Designing a minibinder for a DUF4145 protein

The target is a DUF4145 domain-containing protein from the bacterial family Micrococcaceae, and the sequence used here may be just one domain of it. Its binding site is mostly helical, with loops and strands alongside, and offers aromatic and aliphatic side chains bordered by charged ones. Every structure and every effect on binding described here is computed, and none is measured.

Target sequence: MMRTAFAKPSTERIMVIESLEVRPLMNGALWYVRFMTEILWGRSVGQTFHRTRAEILELGVRLELLIGGAIAAGYGQSASTAQELQHEMLGRLSIEQRISLLKRILDRKELTDNYPFVVPVLSRLFELRNAVAHSLSDGYDSRTRDIRLISFRKGVEKTTTYNALYLHWLIMEQCPAVERELAELYFSIAPPDASWHEN

Starting binder, 79 residues: MDKNKKLTGKQLGKFTELAFKLKEASSQKDEKKIRKYIKKAIKVANGDYPEVIEALKNAKSGEEAFIILISLIKEKSSQ

Folding the sequences together gives this model.
């Protein structure tokens, strides 16, 4: 039975990696050896791109909802105002504009250091979502684990290359961190009164 | 007290941004940017992670520096 993308390697694969010699720092970091093992023996985004495409698109939808909620909580003065903002106005902004608003909220409330992944990660996640939505896989280099995507917009061919290690880190490590941070941010800045929590 | 502790949120954010920039510079094979971002990462470490600082100084490529940073971020953010 084939596992979904991003499944962790089996115990057997981990045992093989434990035979590798690892030097005391970058090398004594057992995490580094296991991380490379998960890429080499587990799921590669390039090897399962079609399934990964659907998951990345769904991820984009979840992130947009979390981003919108946090922005509405940061600018809304009441639950009804926040709901109106989220439903009627934020959809007219580009994702880049919404990320900028979120950054302003974090800066204004001095929360950037409490939520360290939101600012650096979001634009890269949506860059990936856009690349995946408009492109086809054009090749995979098994030695470098690079995935080549090609798209055609307005008659112009555009090529983008993603490394599987980078995609694993972005999707499997950074995205869950950002999702958690956005949810926590919402609860830390939403007004606590009863009208906010009605409905 | 701060030596060998978890990364601060400020450090985590800066290391994360630098990891992205290192990967981008490596894809572009821009050796000047790779060296620049390695130097910035060493500065962000602020002497607190001497083994990581040494590994960054000895990194043979932007890819290796990237791996060093994401390993640090994962190891020190799970506390």
């Amino acid at each position: 039975m084939m596992r979904t993308a991003f499944a962790k390697p089996s115990t057997e694969r981990i045992m093989v990696i434990e035979s590798l010699e690892v030097r005391p720092l970058m090398n004594g970091a057992l995490w580094y050896v296991r991380f490379m093992t998960e890429i080499l023996w587990g799921r590669s985004v390039g090897q399962t791109f079609h399934r990964t495409r659907a998951e990345i698109l769904e991820l984009g939808v979840r992130l947009e909802l979390l981003i919108g909620g946090a922005i509405a909580a940061g600018y809304g003065q009441s639950a009804s105002t926040a709901q109106e903002l989220q439903h009627e106005m934020l959809g007219r902004l580009s994702i880049e504009q919404r990320i900028s608003l979120l950054k302003r909220i974090l800066d204004r409330k001095e929360l950037t250091d409490n939520y360290p992944f939101v600012v650096p990660v979001l634009s890269r996640l949506f860059e990936l979502r856009n690349a995946v939505a408009h492109s086809l896989s054009d090749g995979y280099d098994s030695r470098t684990r690079d995935i080549r995507l090609i798209s055609f917009r307005k008659g112009v061919e555009k090529t983008t290359t993603y490394n599987a290690l980078y995609l694993h880190w972005l999707i499997m490590e950074q995205c869950p961190a950002v999702e958690r941070e956005l949810a926590e941010l919402y609860f830390s800045i939403a007004p606590p009164d009863a009208s906010w929590h009605e409905n | 007290m701060d030596k060998n502790k978890k990364l601060t949120g400020k450090q985590l954010g800066k290391f994360t941004e630098l990891a992205f920039k290192l990967k981008e510079a490596s894809s572009q094979k821009d050796e000047k940017k790779i060296r620049k971002y390695i130097k910035k990462a060493i500065k962000v470490a602020n002497g607190d992670y001497p083994e990581v600082i040494e590994a960054l100084k000895n990194a043979k490529s932007g890819e290796e520096a990237f791996i060093i940073l994401i390993s640090l971020i994962k190891e020190k953010s799970s506390q």

In the starting model, the binder's first and fourth helices lie against target residues that include Phe117, Pro120, Arg124, Leu165, Tyr166, Trp169 and Glu173. Each design makes its substitutions in the current lead, the best binder so far, and is compared with it. We begin with the starting binder in that role.

1. Binder Glu51, in the third helix, has no lasting contact with the target. How would you rate Glu51 to Asp as a change to binding? Neutral, most likely: predicted binding is about the same. Asp51 keeps the negative charge on a shorter side chain and makes no lasting contact either, which probably explains the indifference. Elsewhere, binder Glu24 is no longer close to the like-charged target Glu127, to no evident benefit. The starting binder remains the current lead.

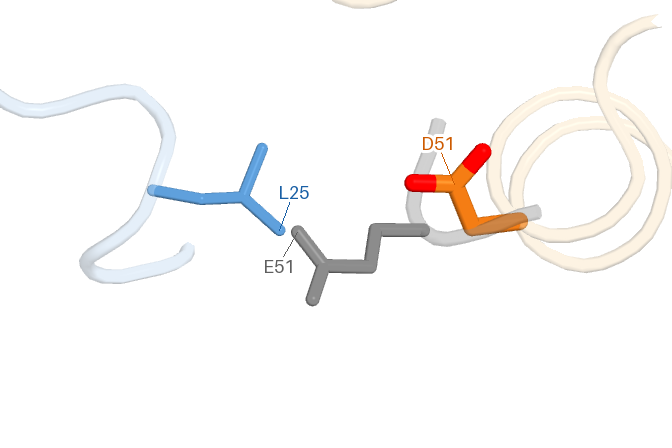
Binder Glu51 to Asp is shown with target Leu25, with the old side chain in gray, the new one in orange and the target in blue, as in all the close-ups. Here and below, any dashes link polar atoms that lie close in one sampled model; the description keeps to bonds found in a majority of the models.

2. Binder Glu64 belongs to the fourth helix but does not consistently reach the target. Is Glu64 to Asp worth making? Not for binding, where little change is expected. The binder settles a little differently, yet Asp64 also finds no regular partner. Shortening an acid that holds nothing seems to cost nothing, and the current lead stands.

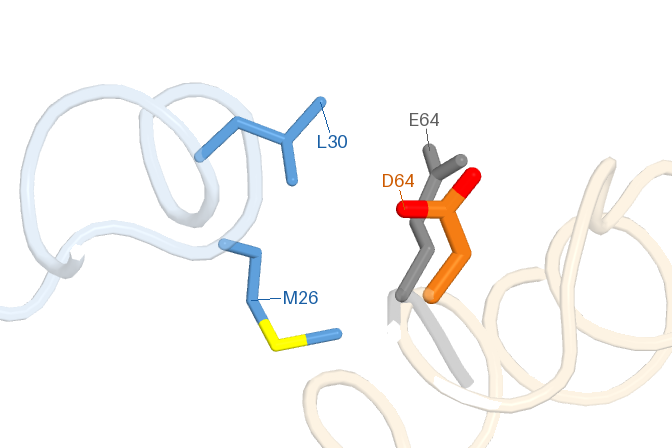
Binder Glu64 to Asp is shown with target Met26 and Leu30.

3. Binder Phe20, in the first helix, rests against target Pro120, Val121, Arg124, Tyr166, Trp169 and Leu170. Does Phe20 to Leu make binding stronger or weaker? Much weaker, by prediction. The variant cannot be placed reliably on the target, so we have no new contacts to read. Leucine is hydrophobic too, but it is smaller and branched, and it probably cannot fill the space that a broad, flat ring occupies among these residues. Phe20 stays.

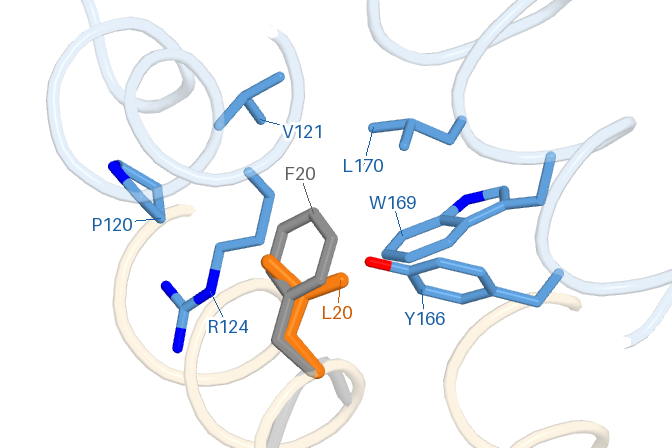
Binder Phe20 to Leu is overlaid on the current lead's pose, among target Pro120, Val121, Arg124, Tyr166, Trp169 and Leu170.

4. One turn along that helix, binder Glu24 forms a salt bridge with target Arg124 while lying near the negative charge of target Glu127. What should we make of Glu24 to Met? It is most likely very harmful, with a large predicted loss of binding and no dependable model of the complex. Methionine removes the possible repulsion, but it also removes the charge that pairs with arginine. The attraction appears to matter more, and Glu24 is retained.

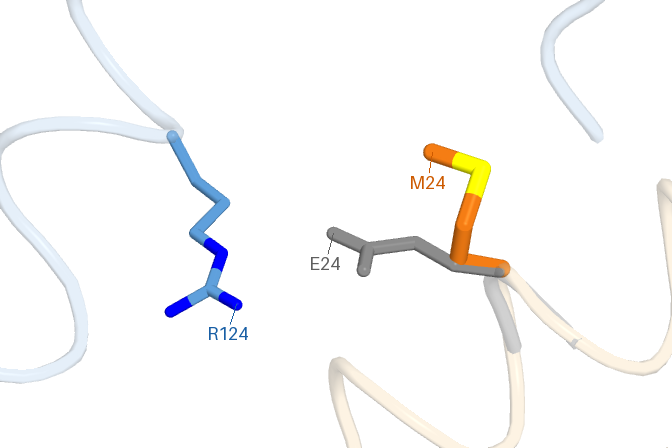
Binder Glu24 to Met is overlaid on the current lead's pose, beside target Arg124.

5. Return to binder Phe20 and its target neighbors, among them Pro120, Tyr166 and Trp169. Would Phe20 to Met be worthwhile? Probably not; binding is predicted to fall steeply. Again the binder has no trustworthy position on the target. Methionine is flexible and can adapt to many cavities, but like leucine it lacks a rigid aromatic face. This pocket seems to ask for a particular shape as well as a nonpolar side chain, so the current lead is unchanged.

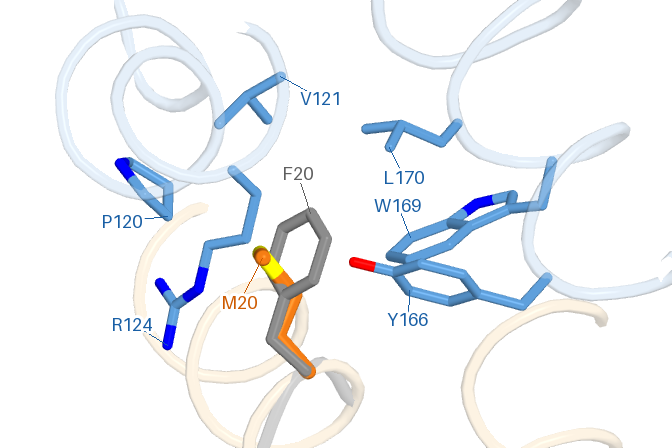
Binder Phe20 to Met is overlaid on the current lead's pose, surrounded by target Pro120, Val121, Arg124, Tyr166, Trp169 and Leu170.

6. Binder Lys74, in the fourth helix, lies against target Glu173 and forms a salt bridge with it, while binder Ser78, in the loop beyond, has no regular target partner. With Lys74 to Gly and Ser78 to Pro together, is binding stronger or weaker? Far weaker in the prediction, which yields no reliable arrangement of the two proteins. Glycine removes the whole side chain and tends to loosen a helix, while proline restricts the backbone. Either could be responsible, and this design cannot separate them. Neither is carried forward.

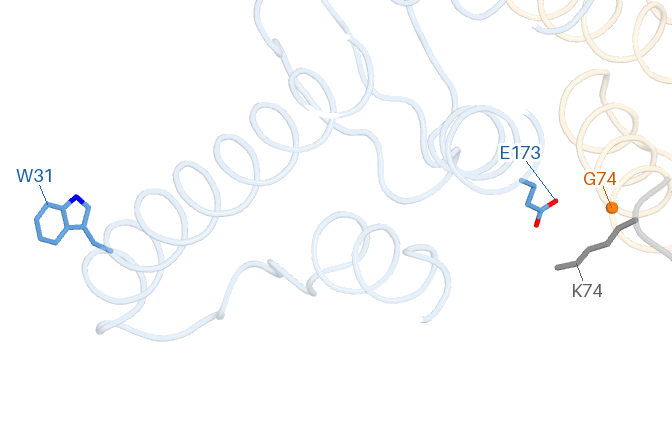
Binder Lys74 to Gly is shown with target Trp31 and Glu173.

7. Consider binder Glu24 again, paired with target Arg124 and close to target Glu127. How does Glu24 to Leu rate? Very harmful, most likely: computed binding drops sharply, and the binder's placement is uncertain. Leucine suits a helix well, but it can no more pair with arginine than methionine can. Two different nonpolar side chains now give the same result, which suggests that the lost acid is the cause. We keep Glu24.

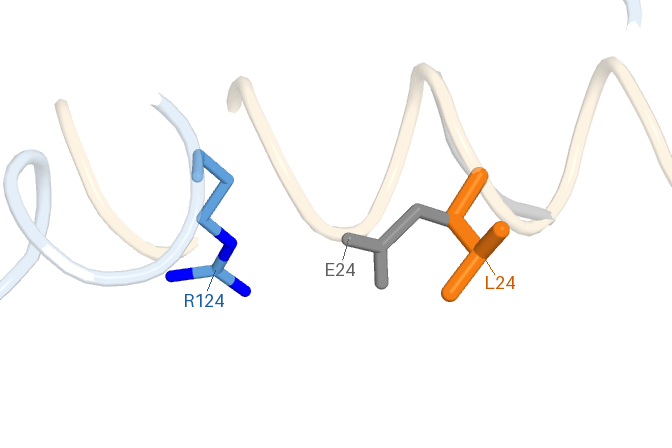
Binder Glu24 to Leu is overlaid on the current lead's pose, next to target Arg124.

8. Binder Ile67, in the fourth helix, leans on target Leu165. Is there anything to gain from Ile67 to Phe? Probably not, since binding is predicted to fall. Phe67 still meets Leu165 but picks up no further partner. The binder moves on the target, and its Glu24 is no longer near target Glu127. The bulkier ring may force an adjustment that suits the interface less well, although the contacts alone do not establish this. Ile67 stays.

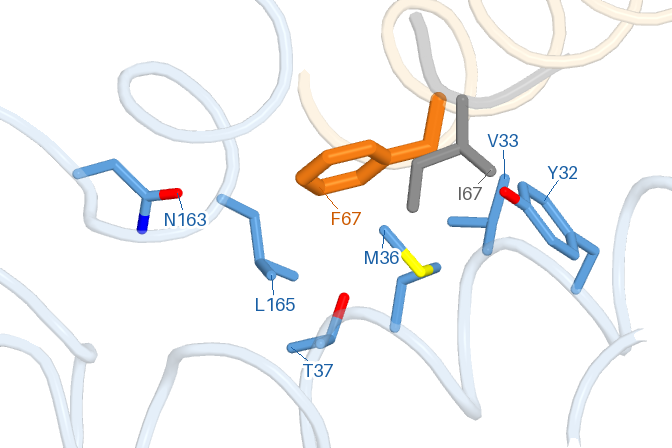
Binder Ile67 to Phe is shown with target Tyr32, Val33, Met36, Thr37, Asn163 and Leu165.

9. A turn earlier in the same helix, binder Glu63 makes no sustained contact with the target. Which word fits binding after Glu63 to Met, stronger or weaker? Stronger, the prediction says. Met63 reaches target Leu165, so a position that was idle joins the interface. A long, flexible, nonpolar side chain is probably a better neighbor for leucine than a carboxylate, which prefers water. This design becomes the current lead.

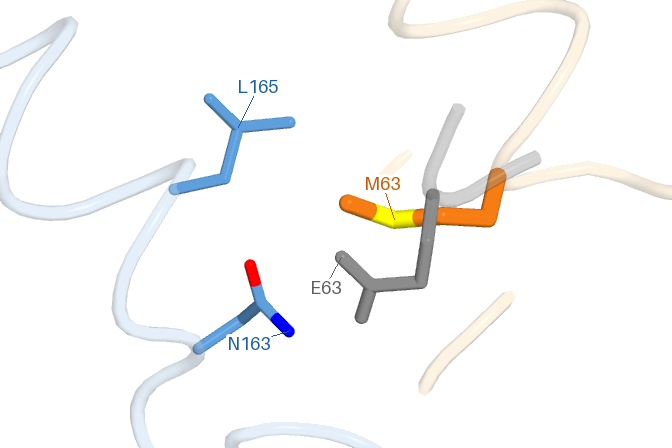
Binder Glu63 to Met is shown with target Asn163 and Leu165.

10. Binder Lys21, in the first helix, only grazes target Arg124, and binder Ser71, in the fourth, has no persistent contact. How would you judge Lys21 to Gln combined with Ser71 to Thr? Beneficial, most likely, as predicted binding improves. Gln21 still just brushes Arg124, while Thr71 comes lightly against target Leu25 and Ala29. Removing a positive charge near arginine could help, as could threonine's extra methyl group near nonpolar residues. The contacts are faint and the substitutions arrive together, so neither can claim the credit. Both join Met63 in the current lead.

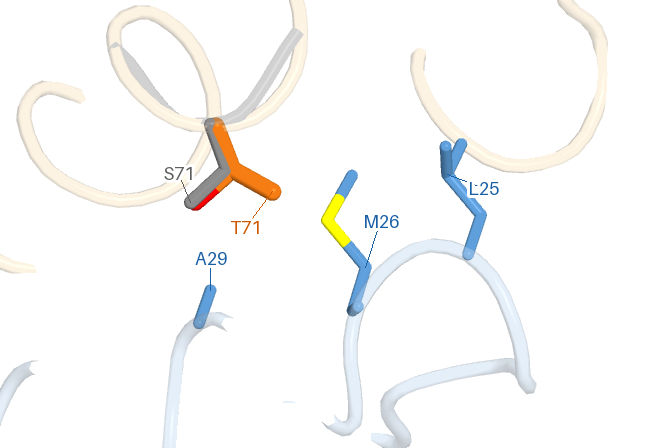
Binder Ser71 to Thr is shown with target Leu25, Met26 and Ala29, with the earlier binder overlaid on the new pose.

11. Binder Lys23, in the first helix, lies along the ring of target Tyr166. Is Lys23 to Tyr worth it? Probably, yes: a gain in binding is predicted. Tyr23 keeps the contact with Tyr166, also rests against target Asn163, and forms a hydrogen bond to that residue's backbone. The binder adjusts its position, and its Met63 now meets Asn163 too. Tyrosine likely suits this spot because its ring supplies a broad surface while its hydroxyl can satisfy a polar backbone group. Tyr23 is carried into the current lead.

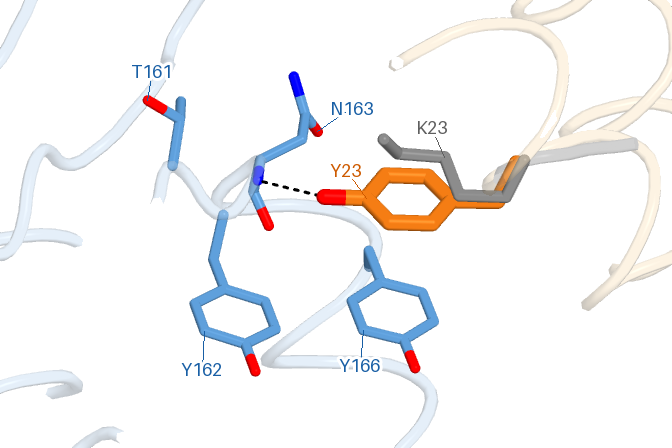
Binder Lys23 to Tyr is shown with target Thr161, Tyr162, Asn163 and Tyr166.

12. Binder Lys74 still lies against target Glu173 and pairs with its charge. Does Lys74 to Leu, on its own, leave binding stronger or weaker? Neither; it is predicted to be about equal. The salt bridge goes, but in a somewhat altered pose Leu74 touches both Glu173 and target Trp169. The added nonpolar contact may make up for the lost pairing. This also cautions us against blaming the result of design 6 on the salt bridge alone. With no clear gain, the current lead keeps Lys74.

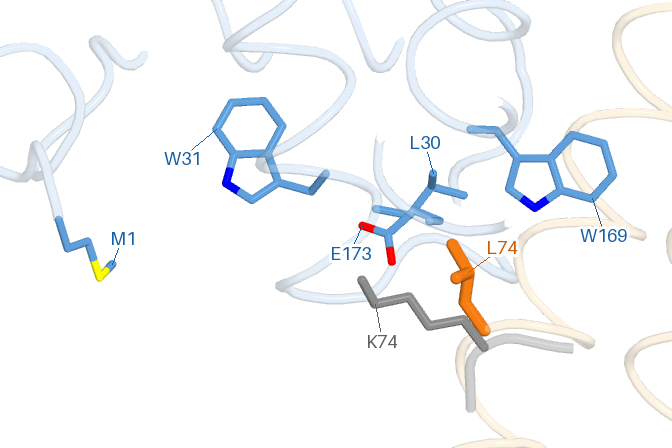
Binder Lys74 to Leu is shown with target Met1, Leu30, Trp31, Trp169 and Glu173.

13. Binder Glu17, in the first helix, makes its own salt bridge to target Arg124. What is your rating of Glu17 to Asn? Neutral, most likely, with computed binding much as before. The binder repositions, and Asn17 accepts a hydrogen bond from Arg124. An uncharged polar partner seems sufficient here, perhaps because binder Glu24 still supplies a negative charge for the same arginine. The current lead does not change.

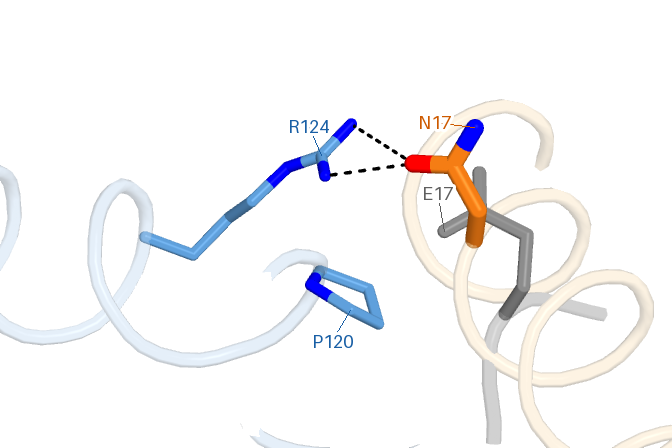
Binder Glu17 to Asn is shown with target Pro120 and Arg124.

14. Binder Tyr23 touches target Asn163 and Tyr166 and hydrogen-bonds to the Asn163 backbone, while binder Ile70, in the fourth helix, now sits against target Leu165 and Trp169. Would Tyr23 to Met together with Ile70 to Glu pay off? Probably not; weaker binding is predicted. Met23 keeps both neighbors but loses the hydrogen bond. Glu70 stays against Trp169, loses Leu165 and brings its charge close to target Glu173. As the binder shifts, its Met63 trades Asn163 for Leu165, its Phe66 leaves Tyr166, and its Glu24 moves from near target Glu127 to touch and hydrogen-bond with Tyr166. The missing backbone bond and the acid in a nonpolar spot are both plausible costs, but we cannot divide the loss between them. Neither substitution is kept.

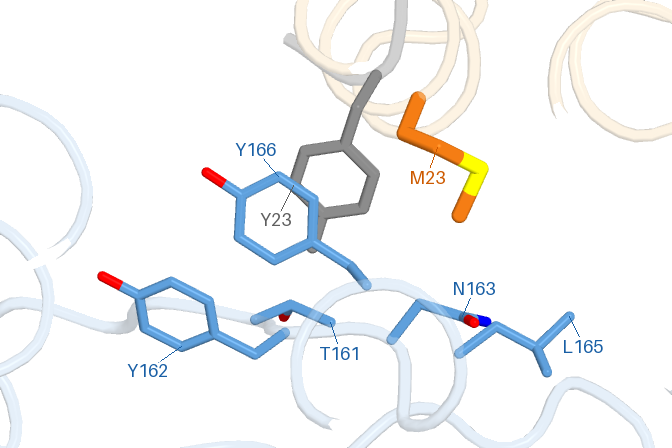
Binder Tyr23 to Met is shown with target Thr161, Tyr162, Asn163, Leu165 and Tyr166.

15. Binder Phe20 remains enclosed by target Pro120, Val121, Arg124, Tyr166, Trp169 and Leu170. After Phe20 to Arg, is binding stronger or weaker? Much weaker, according to the prediction. Arg20 manages only a glancing contact with Trp169. The binder is displaced, its Glu24 loses the salt bridge to Arg124, and its Lys10 loses a contact with target Asp113. A positive charge is probably unwelcome in a mostly nonpolar pocket edged by arginine, and, like leucine and methionine, the new side chain cannot reproduce the phenyl ring's shape. Phe20 stays.

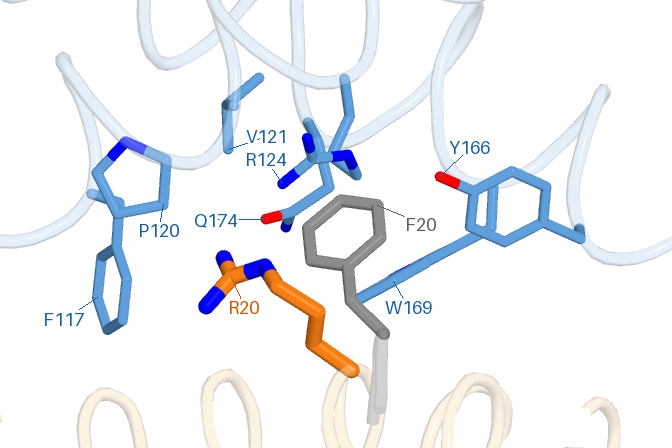
Binder Phe20 to Arg is shown with target Phe117, Pro120, Val121, Arg124, Tyr166, Trp169 and Gln174.

The best binder overall is design 11, which carries Lys21 to Gln, Lys23 to Tyr, Glu63 to Met and Ser71 to Thr. Its predicted binding is far better than that of the starting binder, and its interface is modelled with confidence.

Final sequence: MDKNKKLTGKQLGKFTELAFQLYEASSQKDEKKIRKYIKKAIKVANGDYPEVIEALKNAKSGMEAFIILITLIKEKSSQ

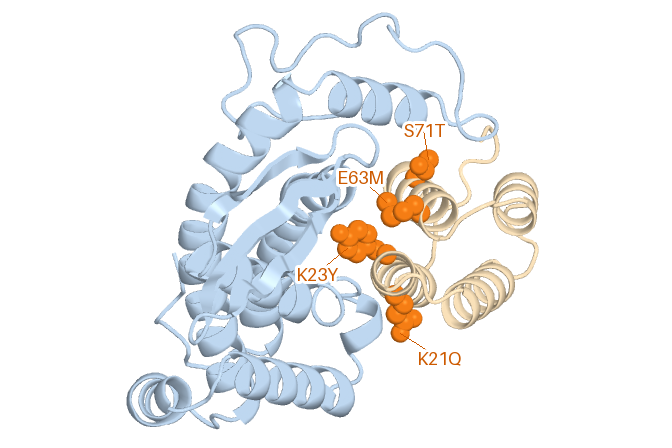
The whole final complex is shown with the target in pale blue, the binder in pale orange and the side chains that differ from the start as orange spheres.

So what does this target want from a binder? Above all, the predictions favor phenylalanine at binder position 20, in the pocket that includes target Pro120, Tyr166 and Trp169, and glutamate at position 24, paired with target Arg124. Around them lies a nonpolar surface, with binder Leu12, Thr16 and Ile73 on target Phe117, and binder Ala19, Phe66 and Ile70 on target Trp169. Most of these supporting positions are not varied here, so their role is inferred from the models.

The predictions also favor tyrosine at binder position 23, reaching the backbone of target Asn163, and methionine at 63, near target Asn163 and Leu165. Binder Gln21 and Thr71 are supported only as a pair, with Thr71 resting on target Met26 in the final model. There is latitude at binder position 17, where glutamate or asparagine can engage Arg124, and at 74, where lysine or leucine serves about equally.

The predictions argue against leucine, methionine or arginine at binder position 20, a nonpolar residue at 24, and the larger phenylalanine at 67. They also disfavor two combinations whose members are not tested separately: Gly74 with Pro78, and Met23 with Glu70.